# Reading an antibody interface on a cryptochrome/photolyase family protein

The target is a cryptochrome/photolyase family protein from Actinomycetes, possibly just one domain of it. The binder is an antibody Fv, made of a VH and a VL chain. All structures and binding changes described here are computed, not measured.

Target sequence: MHRRWLFADQLGPHFLARPDQPVLLVESTRVLARRRFHRQKAHLVLSALRHRARELGERCDHRVGATYREIVADYGEALEVPAPTSRPARRLVTGLPAVTVVPTPFTATSYEEFAAWADGRPAAGAG

Starting design: VH: EVQLLESGGGLVQPGGSLRLTCATSGFSFEYHDMSWVRQAPGKGLEWVSSYSYDGGSTYYADSVKGRFTISRDNSKSTLSLHMNSLRAEDSALYFCAKTGNGPGIKGVFTSWGQGTLVTVSS VL: DIQMTQSPSTLSASVGDRVTITCRASQSISNYLAWYQQKPGKAPKLLIYTASRLRSGVPSRFSGSGSGTEFTLTISSLQPDDFATYYCQHSGSSPATFGQGTKVEIK

Backbone model:
Amino acid sequence: MHRRWLFADQLGPHFLARPDQPVLLVESTRVLARRRFHRQKAHLVLSALRHRARELGERCDHRVGATYREIVADYGEALEVPAPTSRPARRLVTGLPAVTVVPTPFTATSYEEFAAWADGRPAAGAG
Amino acid sequence: EVQLLESGGGLVQPGGSLRLTCATSGFSFEYHDMSWVRQAPGKGLEWVSSYSYDGGSTYYADSVKGRFTISRDNSKSTLSLHMNSLRAEDSALYFCAKTGNGPGIKGVFTSWGQGTLVTVSS
Amino acid sequence: DIQMTQSPSTLSASVGDRVTITCRASQSISNYLAWYQQKPGKAPKLLIYTASRLRSGVPSRFSGSGSGTEFTLTISSLQPDDFATYYCQHSGSSPATFGQGTKVEIK
Repeated sequence: MHRRWLFADQLGPHFLARPDQPVLLVESTRVLARRRFHRQKAHLVLSALRHRARELGERCDHRVGATYREIVADYGEALEVPAPTSRPARRLVTGLPAVTVVPTPFTATSYEEFAAWADGRPAAGAG
Repeated sequence: EVQLLESGGGLVQPGGSLRLTCATSGFSFEYHDMSWVRQAPGKGLEWVSSYSYDGGSTYYADSVKGRFTISRDNSKSTLSLHMNSLRAEDSALYFCAKTGNGPGIKGVFTSWGQGTLVTVSS
Repeated sequence: DIQMTQSPSTLSASVGDRVTITCRASQSISNYLAWYQQKPGKAPKLLIYTASRLRSGVPSRFSGSGSGTEFTLTISSLQPDDFATYYCQHSGSSPATFGQGTKVEIK
């Protein structure tokens, strides 16, 4: 089972093929810096990435770099990525030889999984 | 493109000191592990020291512990090796190296400089 | 510390030959083994990591195999560019340890 590289808009549990799938999360300082006029949005993205990394624990490799490419190019294992929604992200991942694009979950499932994530995974036992 | 350029080698007497410097470019230096690896003339490769980006831990081969100090300057994207109490057996070509990023390749030297020669001779 | 032992120390071969270099670890290192090529006056170049994974840009005539304590680098058809010294390296934990090298010379 390949490690799944997830972007900040792919943090719901349904983006994993299995609950135990290993994950890569990358903070790109160049991308986040381009959000200067949207400081609140950049802060939310960082908080979401870091929160998800904590939830996943040892299954998650959480890296920082100026670009996604500098982390992924020397990563040393095959990665799979759910199809990104933006054209720049899609061009990036299709240009990387050790990265395989996998299908993105359909919208109805995405809504439910995002809502569960936002509520701190309110499945059995907590809320 | 990842580039590593070592400097600071030279001829030194036993007991002397040298400071090696590795200028880096083409990657976010502060978020990557860095190492020194050396090669004595006509001999094989020997790991010397590493600086982990995560937590700032430093590691040394037993043969250099207490004599060598690895440091980094993130503002200048440079790695340094301060070598004290030099011995004849420290004579070598000293390489700066960057390791891989993934968990299975962190101990693998993916990019190397061309090295700087240290000669310890009376 | 984990000791890495290569064999042979030197090997003479002709262009087109199949070349095999062996690396043995003093204790199990799982698949955490890398192979490097080094030419005189040059830095080492990574060929293979995690025992069998070929680095991008390395010719497909190079392959690696093994796990545990025994590992092999194979060049399926030796080319003029392949005359060099080869090192294996334990990569799974500190300290990194290298084999003593195998020099591949022209016959």

Numbering runs sequentially along each chain, not by an antibody scheme. Binder residues are marked VH or VL.

The starting design sits on a stretch of the target that runs from a strand (R63 to G65), through a helix (E70 and I71), into a loop (D74 to G76). CDR-H1 lies along the strand and reaches target E70, while CDR-H3 spans target R63, the helix and the loop. VL meets the loop at target D74 and G76. Each variant is built on the current lead, the best design so far, and compared with it.

## 1. VH T110I

VH T110, in CDR-H3, hydrogen-bonds to target D74. On this prediction, T110I would make binding weaker.

Isoleucine still rests against target D74, and VH Y31 picks up contact with target G65, but the hydrogen bond is gone. A hydrocarbon is probably a poorer neighbor for a carboxylate than threonine's hydroxyl is.

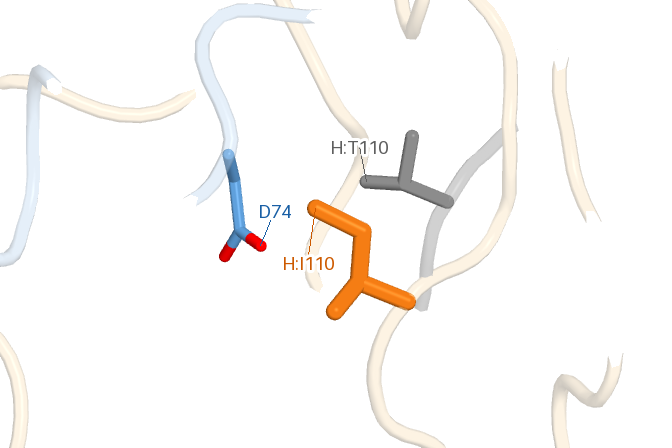
VH T110I beside target D74, with the old side chain gray, the new one orange and target residues blue. The close-ups each come from a single predicted structure, whose polar contacts are dashed; the discussion ignores those that don't recur across predictions.

## 2. VL R55D

VL R55, in CDR-L2, forms a salt bridge with target D74. The predicted effect of R55D on binding is strongly unfavorable.

The variant cannot be placed reliably on the target, so there are no new contacts to read. The likely cause is charge reversal, which trades an attraction for repulsion between carboxylates.

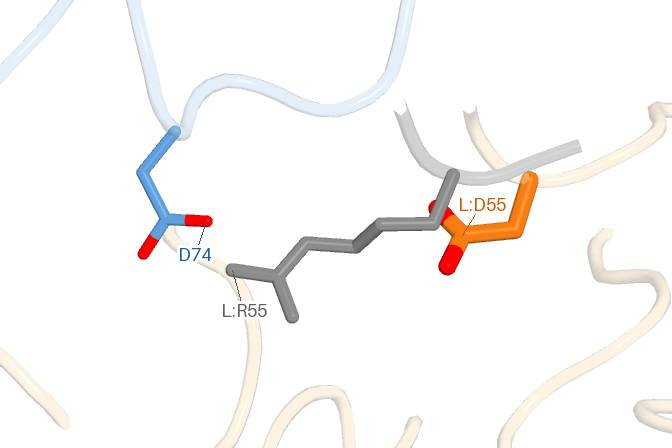
VL R55D with target D74.

## 3. VH Y31A and VL R53Y

VH Y31, in CDR-H1, lies against target V64 and hydrogen-bonds through its backbone to target R63. VL R53, in CDR-L2, only grazes target G76, E77 and A78. As a result of Y31A and R53Y, much predicted affinity is lost.

No dependable binding arrangement emerges. Alanine removes a broad ring from the strand, and tyrosine removes a positive charge near target E77. Either could matter, and this pair cannot separate them.

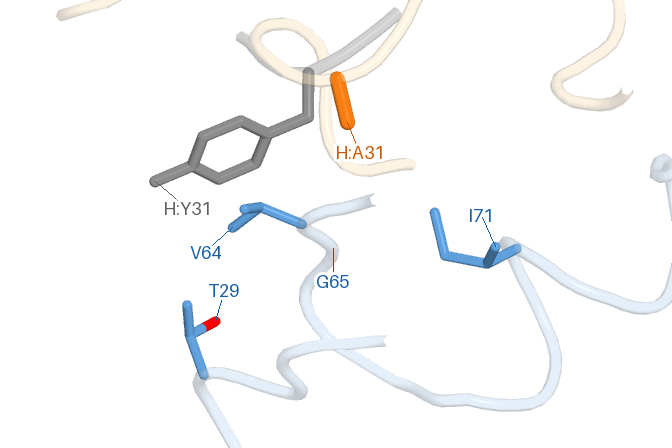
VH Y31A with target T29, V64, G65 and I71.

## 4. VH S28D

VH S28, in CDR-H1, touches target G65 and hydrogen-bonds to the backbone of target A66. Its side chain and backbone also bond to target E70. On this prediction, S28D would make binding much weaker.

The modelled complex becomes uncertain. Aspartate is larger than serine and brings a negative charge toward target E70 without a hydroxyl to donate, so both size and chemistry may count against it.

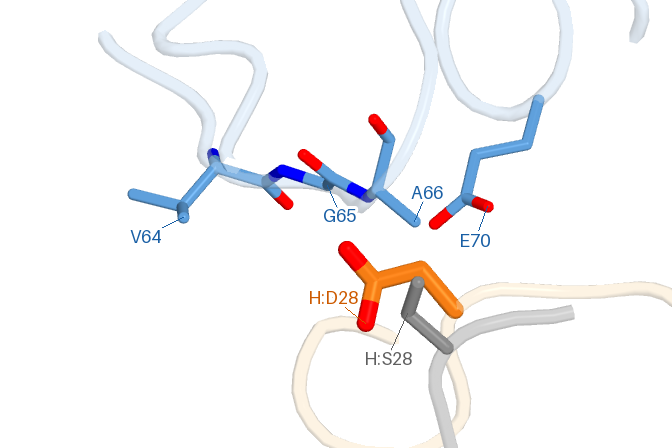
VH S28D, overlaid on the lead's pose, with target V64, G65, A66 and E70.

## 5. VH S28N

The same serine, bonded to target A66 and E70, now becomes a neutral amide. The computed effect of S28N on binding is strongly unfavorable.

Again the Fv finds no trustworthy position. Asparagine is uncharged and can donate hydrogen bonds, so repulsion alone cannot explain both results at this site. It more likely needs serine's small size and the exact reach of its hydroxyl.

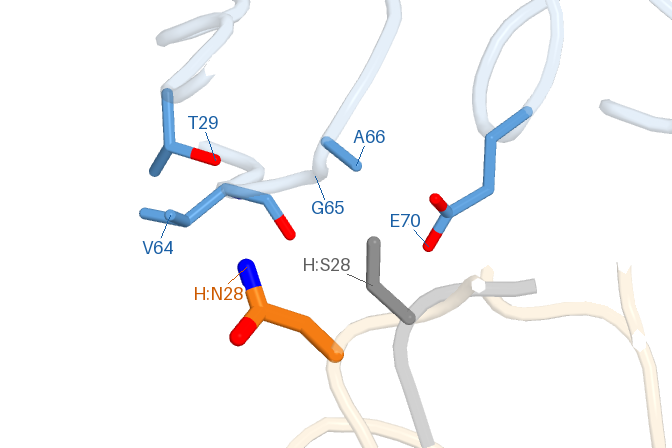
VH S28N with target T29, V64, G65, A66 and E70.

## 6. VH Y31F

This change removes only the hydroxyl of VH Y31, the residue contacting target R63 and V64. As a result of Y31F, predicted affinity is lost.

Phenylalanine keeps the contact with target V64 but not the backbone bond to target R63. That bond does not use the hydroxyl, so the effect is presumably indirect, perhaps through a small shift in how the ring seats the loop.

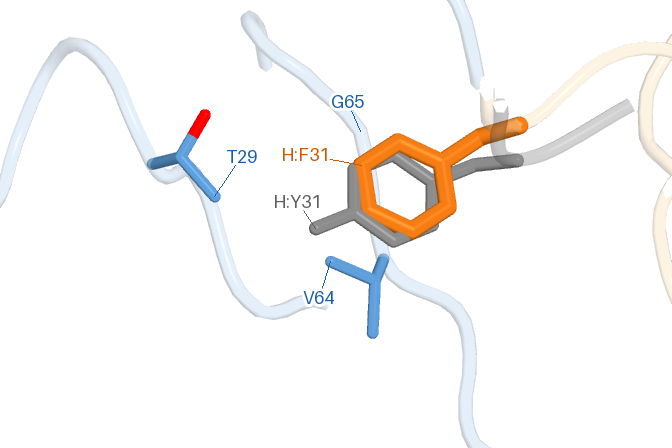
VH Y31F with target T29, V64 and G65.

## 7. VH K98L and VH T110N

Both CDR-H3 residues engage target D74, VH K98 by a salt bridge and VH T110 by a hydrogen bond. On this prediction, K98L with T110N would make binding much weaker.

The prediction does not settle on a credible complex. Leucine cannot pair with a charge, and asparagine has a different reach from threonine. Poorer support for target D74 is a plausible cause, though neither change can be singled out.

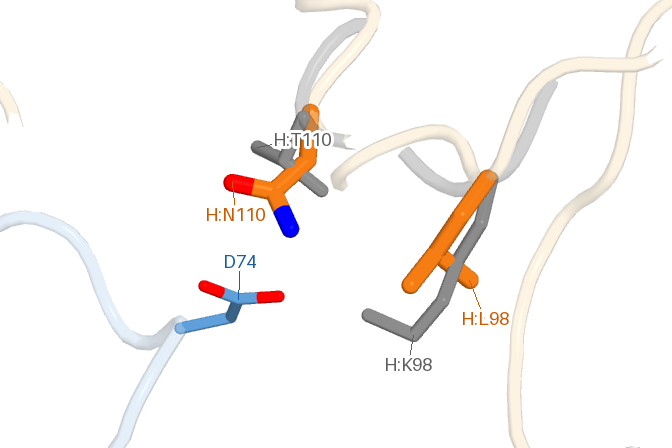
VH K98L and T110N, overlaid on the lead's pose, with target D74.

## 8. VH I105R and VL R55L

VH I105, in CDR-H3, rests on target G76, and VL R55 pairs with target D74. The predicted effect of I105R with R55L is strongly unfavorable.

How this variant would dock is unclear. It gains one arginine and loses another, which suggests that keeping the net charge is not enough. Losing the salt bridge would fit variant 2, but the new arginine may also be a poor fit.

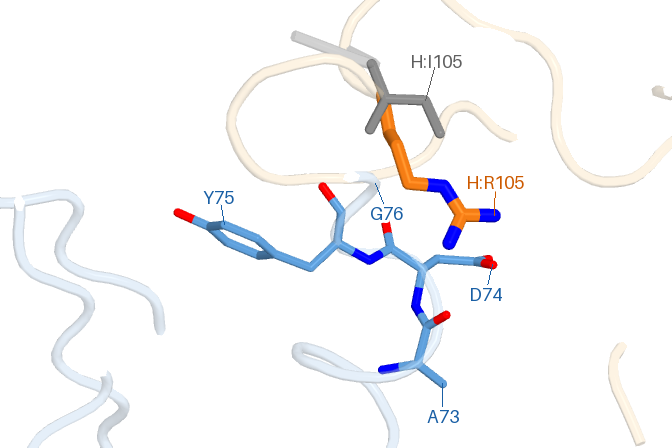
VH I105R, overlaid on the lead's pose, with target A73, D74, Y75 and G76.

## 9. VH Y53F and VL Y49D

VH Y53, in CDR-H2, brushes target H62 and R63. VL Y49, a framework residue, lies against target G76. As a result of Y53F and Y49D, a large amount of predicted affinity is lost.

No reliable placement is found. Aspartate replaces a ring with a negative charge near target D74 and E77, which looks like the harsher change, but the missing VH hydroxyl could also contribute.

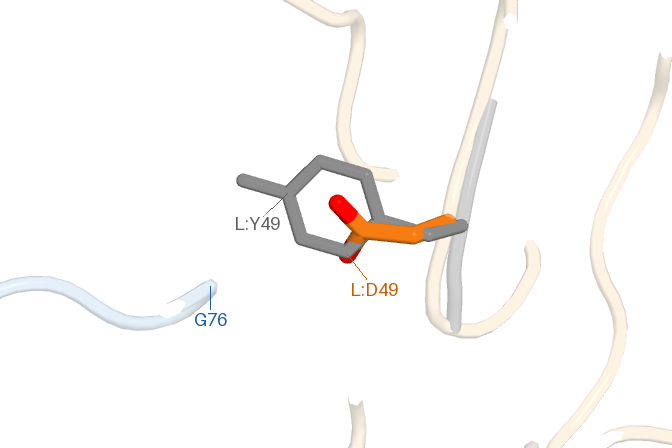
VL Y49D, overlaid on the lead's pose, with target G76.

## 10. VH G104R

VH G104, in CDR-H3, has no consistent contact with the target. On this prediction, G104R would make binding stronger, and the variant becomes the current lead.

Arginine makes light contact with target G76 and E77, while VH H32 shifts from resting on target E70 to hydrogen-bonding with it. A positive charge near this acidic loop probably helps, although so light a contact only partly explains the gain.

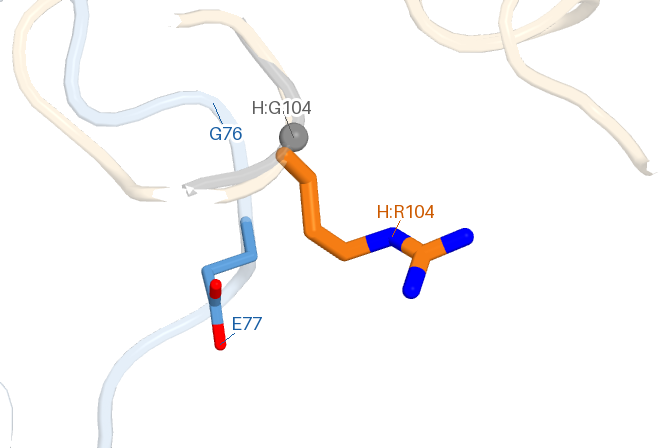
VH G104R with target G76 and E77.

## 11. VH G102M

VH G102, in CDR-H3, forms a backbone-to-backbone hydrogen bond with target Y75. The computed effect of G102M on binding is strongly unfavorable.

The Fv no longer has a well-defined position. Glycine lets backbones approach closely and permits bends that other residues resist, so methionine probably crowds the site or distorts the loop.

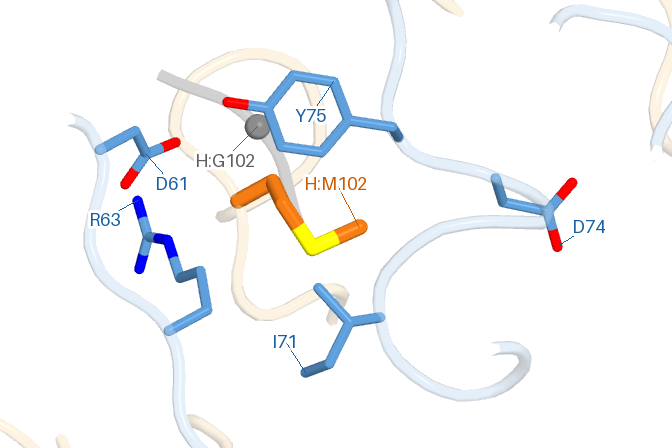
VH G102M with target D61, R63, I71, D74 and Y75.

## 12. VL T50N

VL T50, in CDR-L2, makes no lasting target contact. As a result of T50N, predicted affinity is neither clearly gained nor lost, and the change is not kept.

Asparagine bonds to the backbone of target G76, but the bond from VH H32 to target E70 disappears. These may offset each other, so a new hydrogen bond should be judged alongside the rest of the interface.

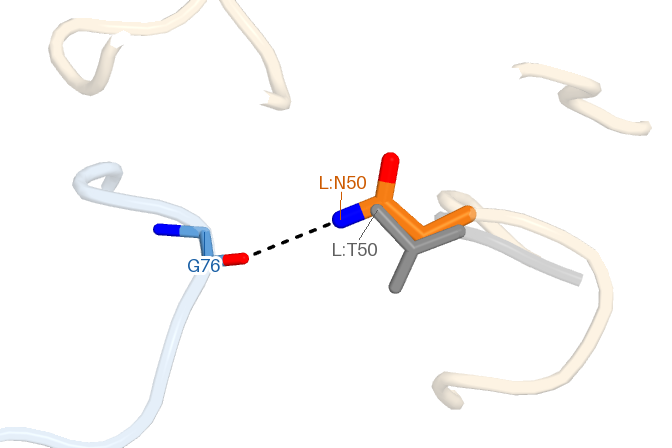
VL T50N with target G76.

## 13. VH Y31L and VH T110M

In the current lead, VH Y31 still contacts target R63 and V64, while VH T110 now simply rests against target D74. On this prediction, Y31L with T110M would make binding much weaker.

Leucine touches target V64 and methionine touches target D74, but the backbone bond to target R63 is lost. VH H32 returns from bonding to merely touching target E70, and VH N101 loses contact with target Y75. Hydrophobic bulk seems unable to preserve the polar contacts, though each change's share is unknown.

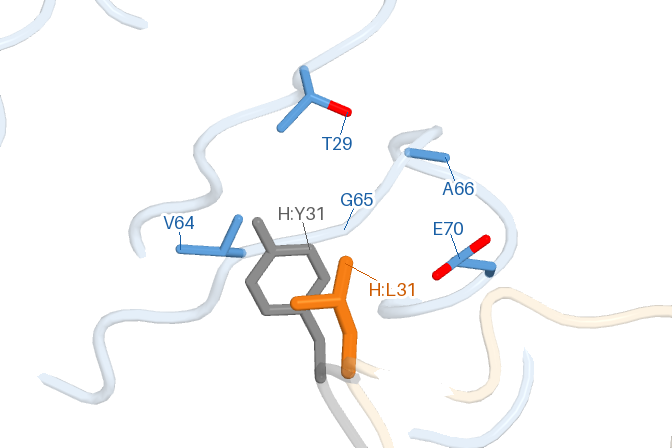
VH Y31L with target T29, V64, G65, A66 and E70.

## 14. VH Y31M

Here the tyrosine at target R63 and V64 is replaced on its own. The predicted effect of Y31M on binding is strongly unfavorable.

Methionine keeps contact with target V64, and VH K98 regains a salt bridge to target D74 that the lead lacks. However, the bond to target R63 goes, along with those from VH S28 to the target A66 backbone, from its own backbone to target E70, and from VH H32 to target E70. Together with the milder Y31F result, this suggests that a rigid ring helps hold CDR-H1 in place.

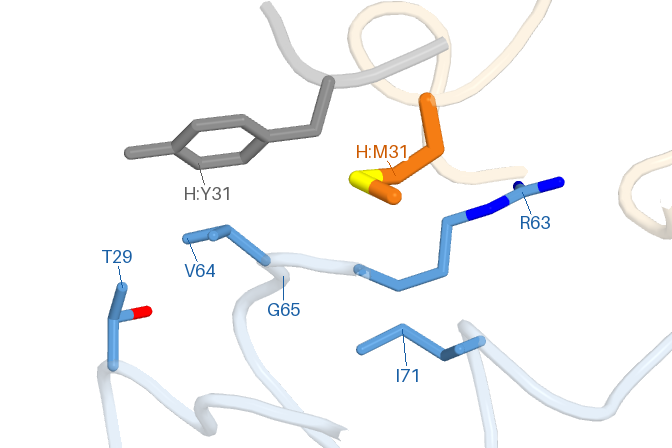
VH Y31M with target T29, R63, V64, G65 and I71.

## 15. VH F29I and VH I105Y

VH F29, in CDR-H1, has no persistent target contact, while VH I105 now lies against target Y75 and G76. As a result of F29I and I105Y, predicted affinity is gained. Both join G104R in the current lead.

VH Y105 covers target D74, Y75 and G76 and hydrogen-bonds to D74, while VH I29 stays off the target. VH F27, Y31 and P103 gain contact with target E70, G65 and D61, respectively. VH S28 loses its bond to target A66, and VH N101 loses its backbone bond to target D74 and its contact with Y75. Tyrosine's ring and hydroxyl plausibly suit this loop, but F29I may help by reshaping CDR-H1, so the credit belongs to the pair.

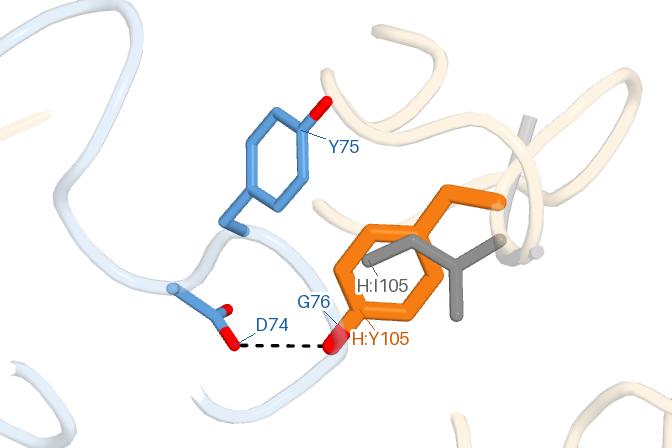
VH I105Y with target D74, Y75 and G76.

## 16. VH Y31Q and VH P103A

VH Y31 now touches target T29, V64 and G65 and keeps its backbone bond to target R63. VH P103, in CDR-H3, sits against target D61 and Y75. On this prediction, Y31Q with P103A would make binding much weaker.

The docking becomes too uncertain to interpret. Each change swaps a ring for a more flexible residue, possibly loosening both loops, but their effects cannot be separated.

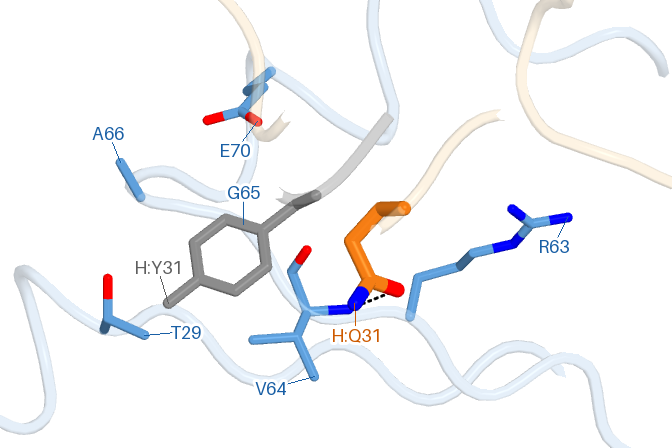
VH Y31Q with target T29, R63, V64, G65, A66 and E70.

## 17. VH P103L

The proline against target D61 and Y75 is now changed alone. The computed effect of P103L on binding is unfavorable.

Leucine keeps target D61 but loses Y75. VH Y31 loses its backbone bond to target R63, VH Y53 its packing against R63, and VH N101 its bond to the backbone of target I71. These scattered losses suggest that proline sets the loop's shape as well as touching the target.

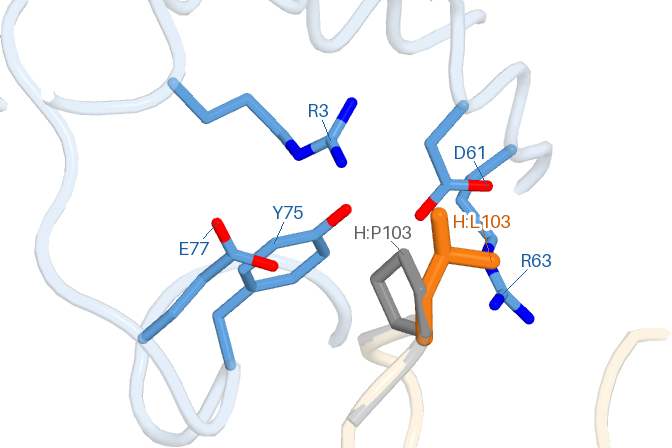
VH P103L with target R3, D61, R63, Y75 and E77.

## The final design

The best design is variant 15, carrying VH F29I, G104R and I105Y with VL unchanged. It is predicted to bind much better than the start, and its interface is modelled with confidence. In it, VH R104 forms a salt bridge with target E77.

Final sequence: VH: EVQLLESGGGLVQPGGSLRLTCATSGFSIEYHDMSWVRQAPGKGLEWVSSYSYDGGSTYYADSVKGRFTISRDNSKSTLSLHMNSLRAEDSALYFCAKTGNGPRYKGVFTSWGQGTLVTVSS VL: DIQMTQSPSTLSASVGDRVTITCRASQSISNYLAWYQQKPGKAPKLLIYTASRLRSGVPSRFSGSGSGTEFTLTISSLQPDDFATYYCQHSGSSPATFGQGTKVEIK

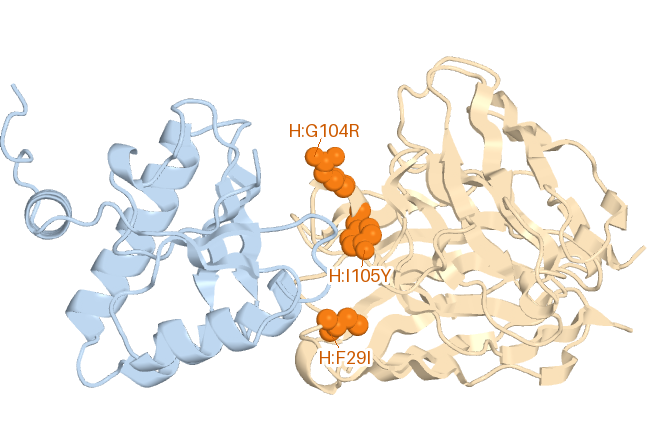
The whole final complex, with the target pale blue, the binder pale orange and side chains that differ from the start as orange spheres.

## What this target wants

Along the strand and helix, the predictions favor a small hydroxyl at VH S28, facing target E70, and tyrosine at VH Y31, over target T29, V64 and G65. VH F27, H32, Y53 and N101 also contact this region, though none is varied alone. In CDR-H3, they favor glycine at VH G102 and proline at VH P103, which appear to hold the loop close to target Y75.

At the acidic loop, they favor positive charge and hydrogen-bond donors: VL R55 for target D74, VH R104 for target E77, and VH Y105, tested only together with VH I29. VL Y49 supplies a ring and a hydrogen bond at target G76.

The predictions argue against adding negative charge near target E70 or D74, enlarging VH S28 or G102, replacing the ring of VH Y31, and trading polar partners of target D74 for hydrophobic ones.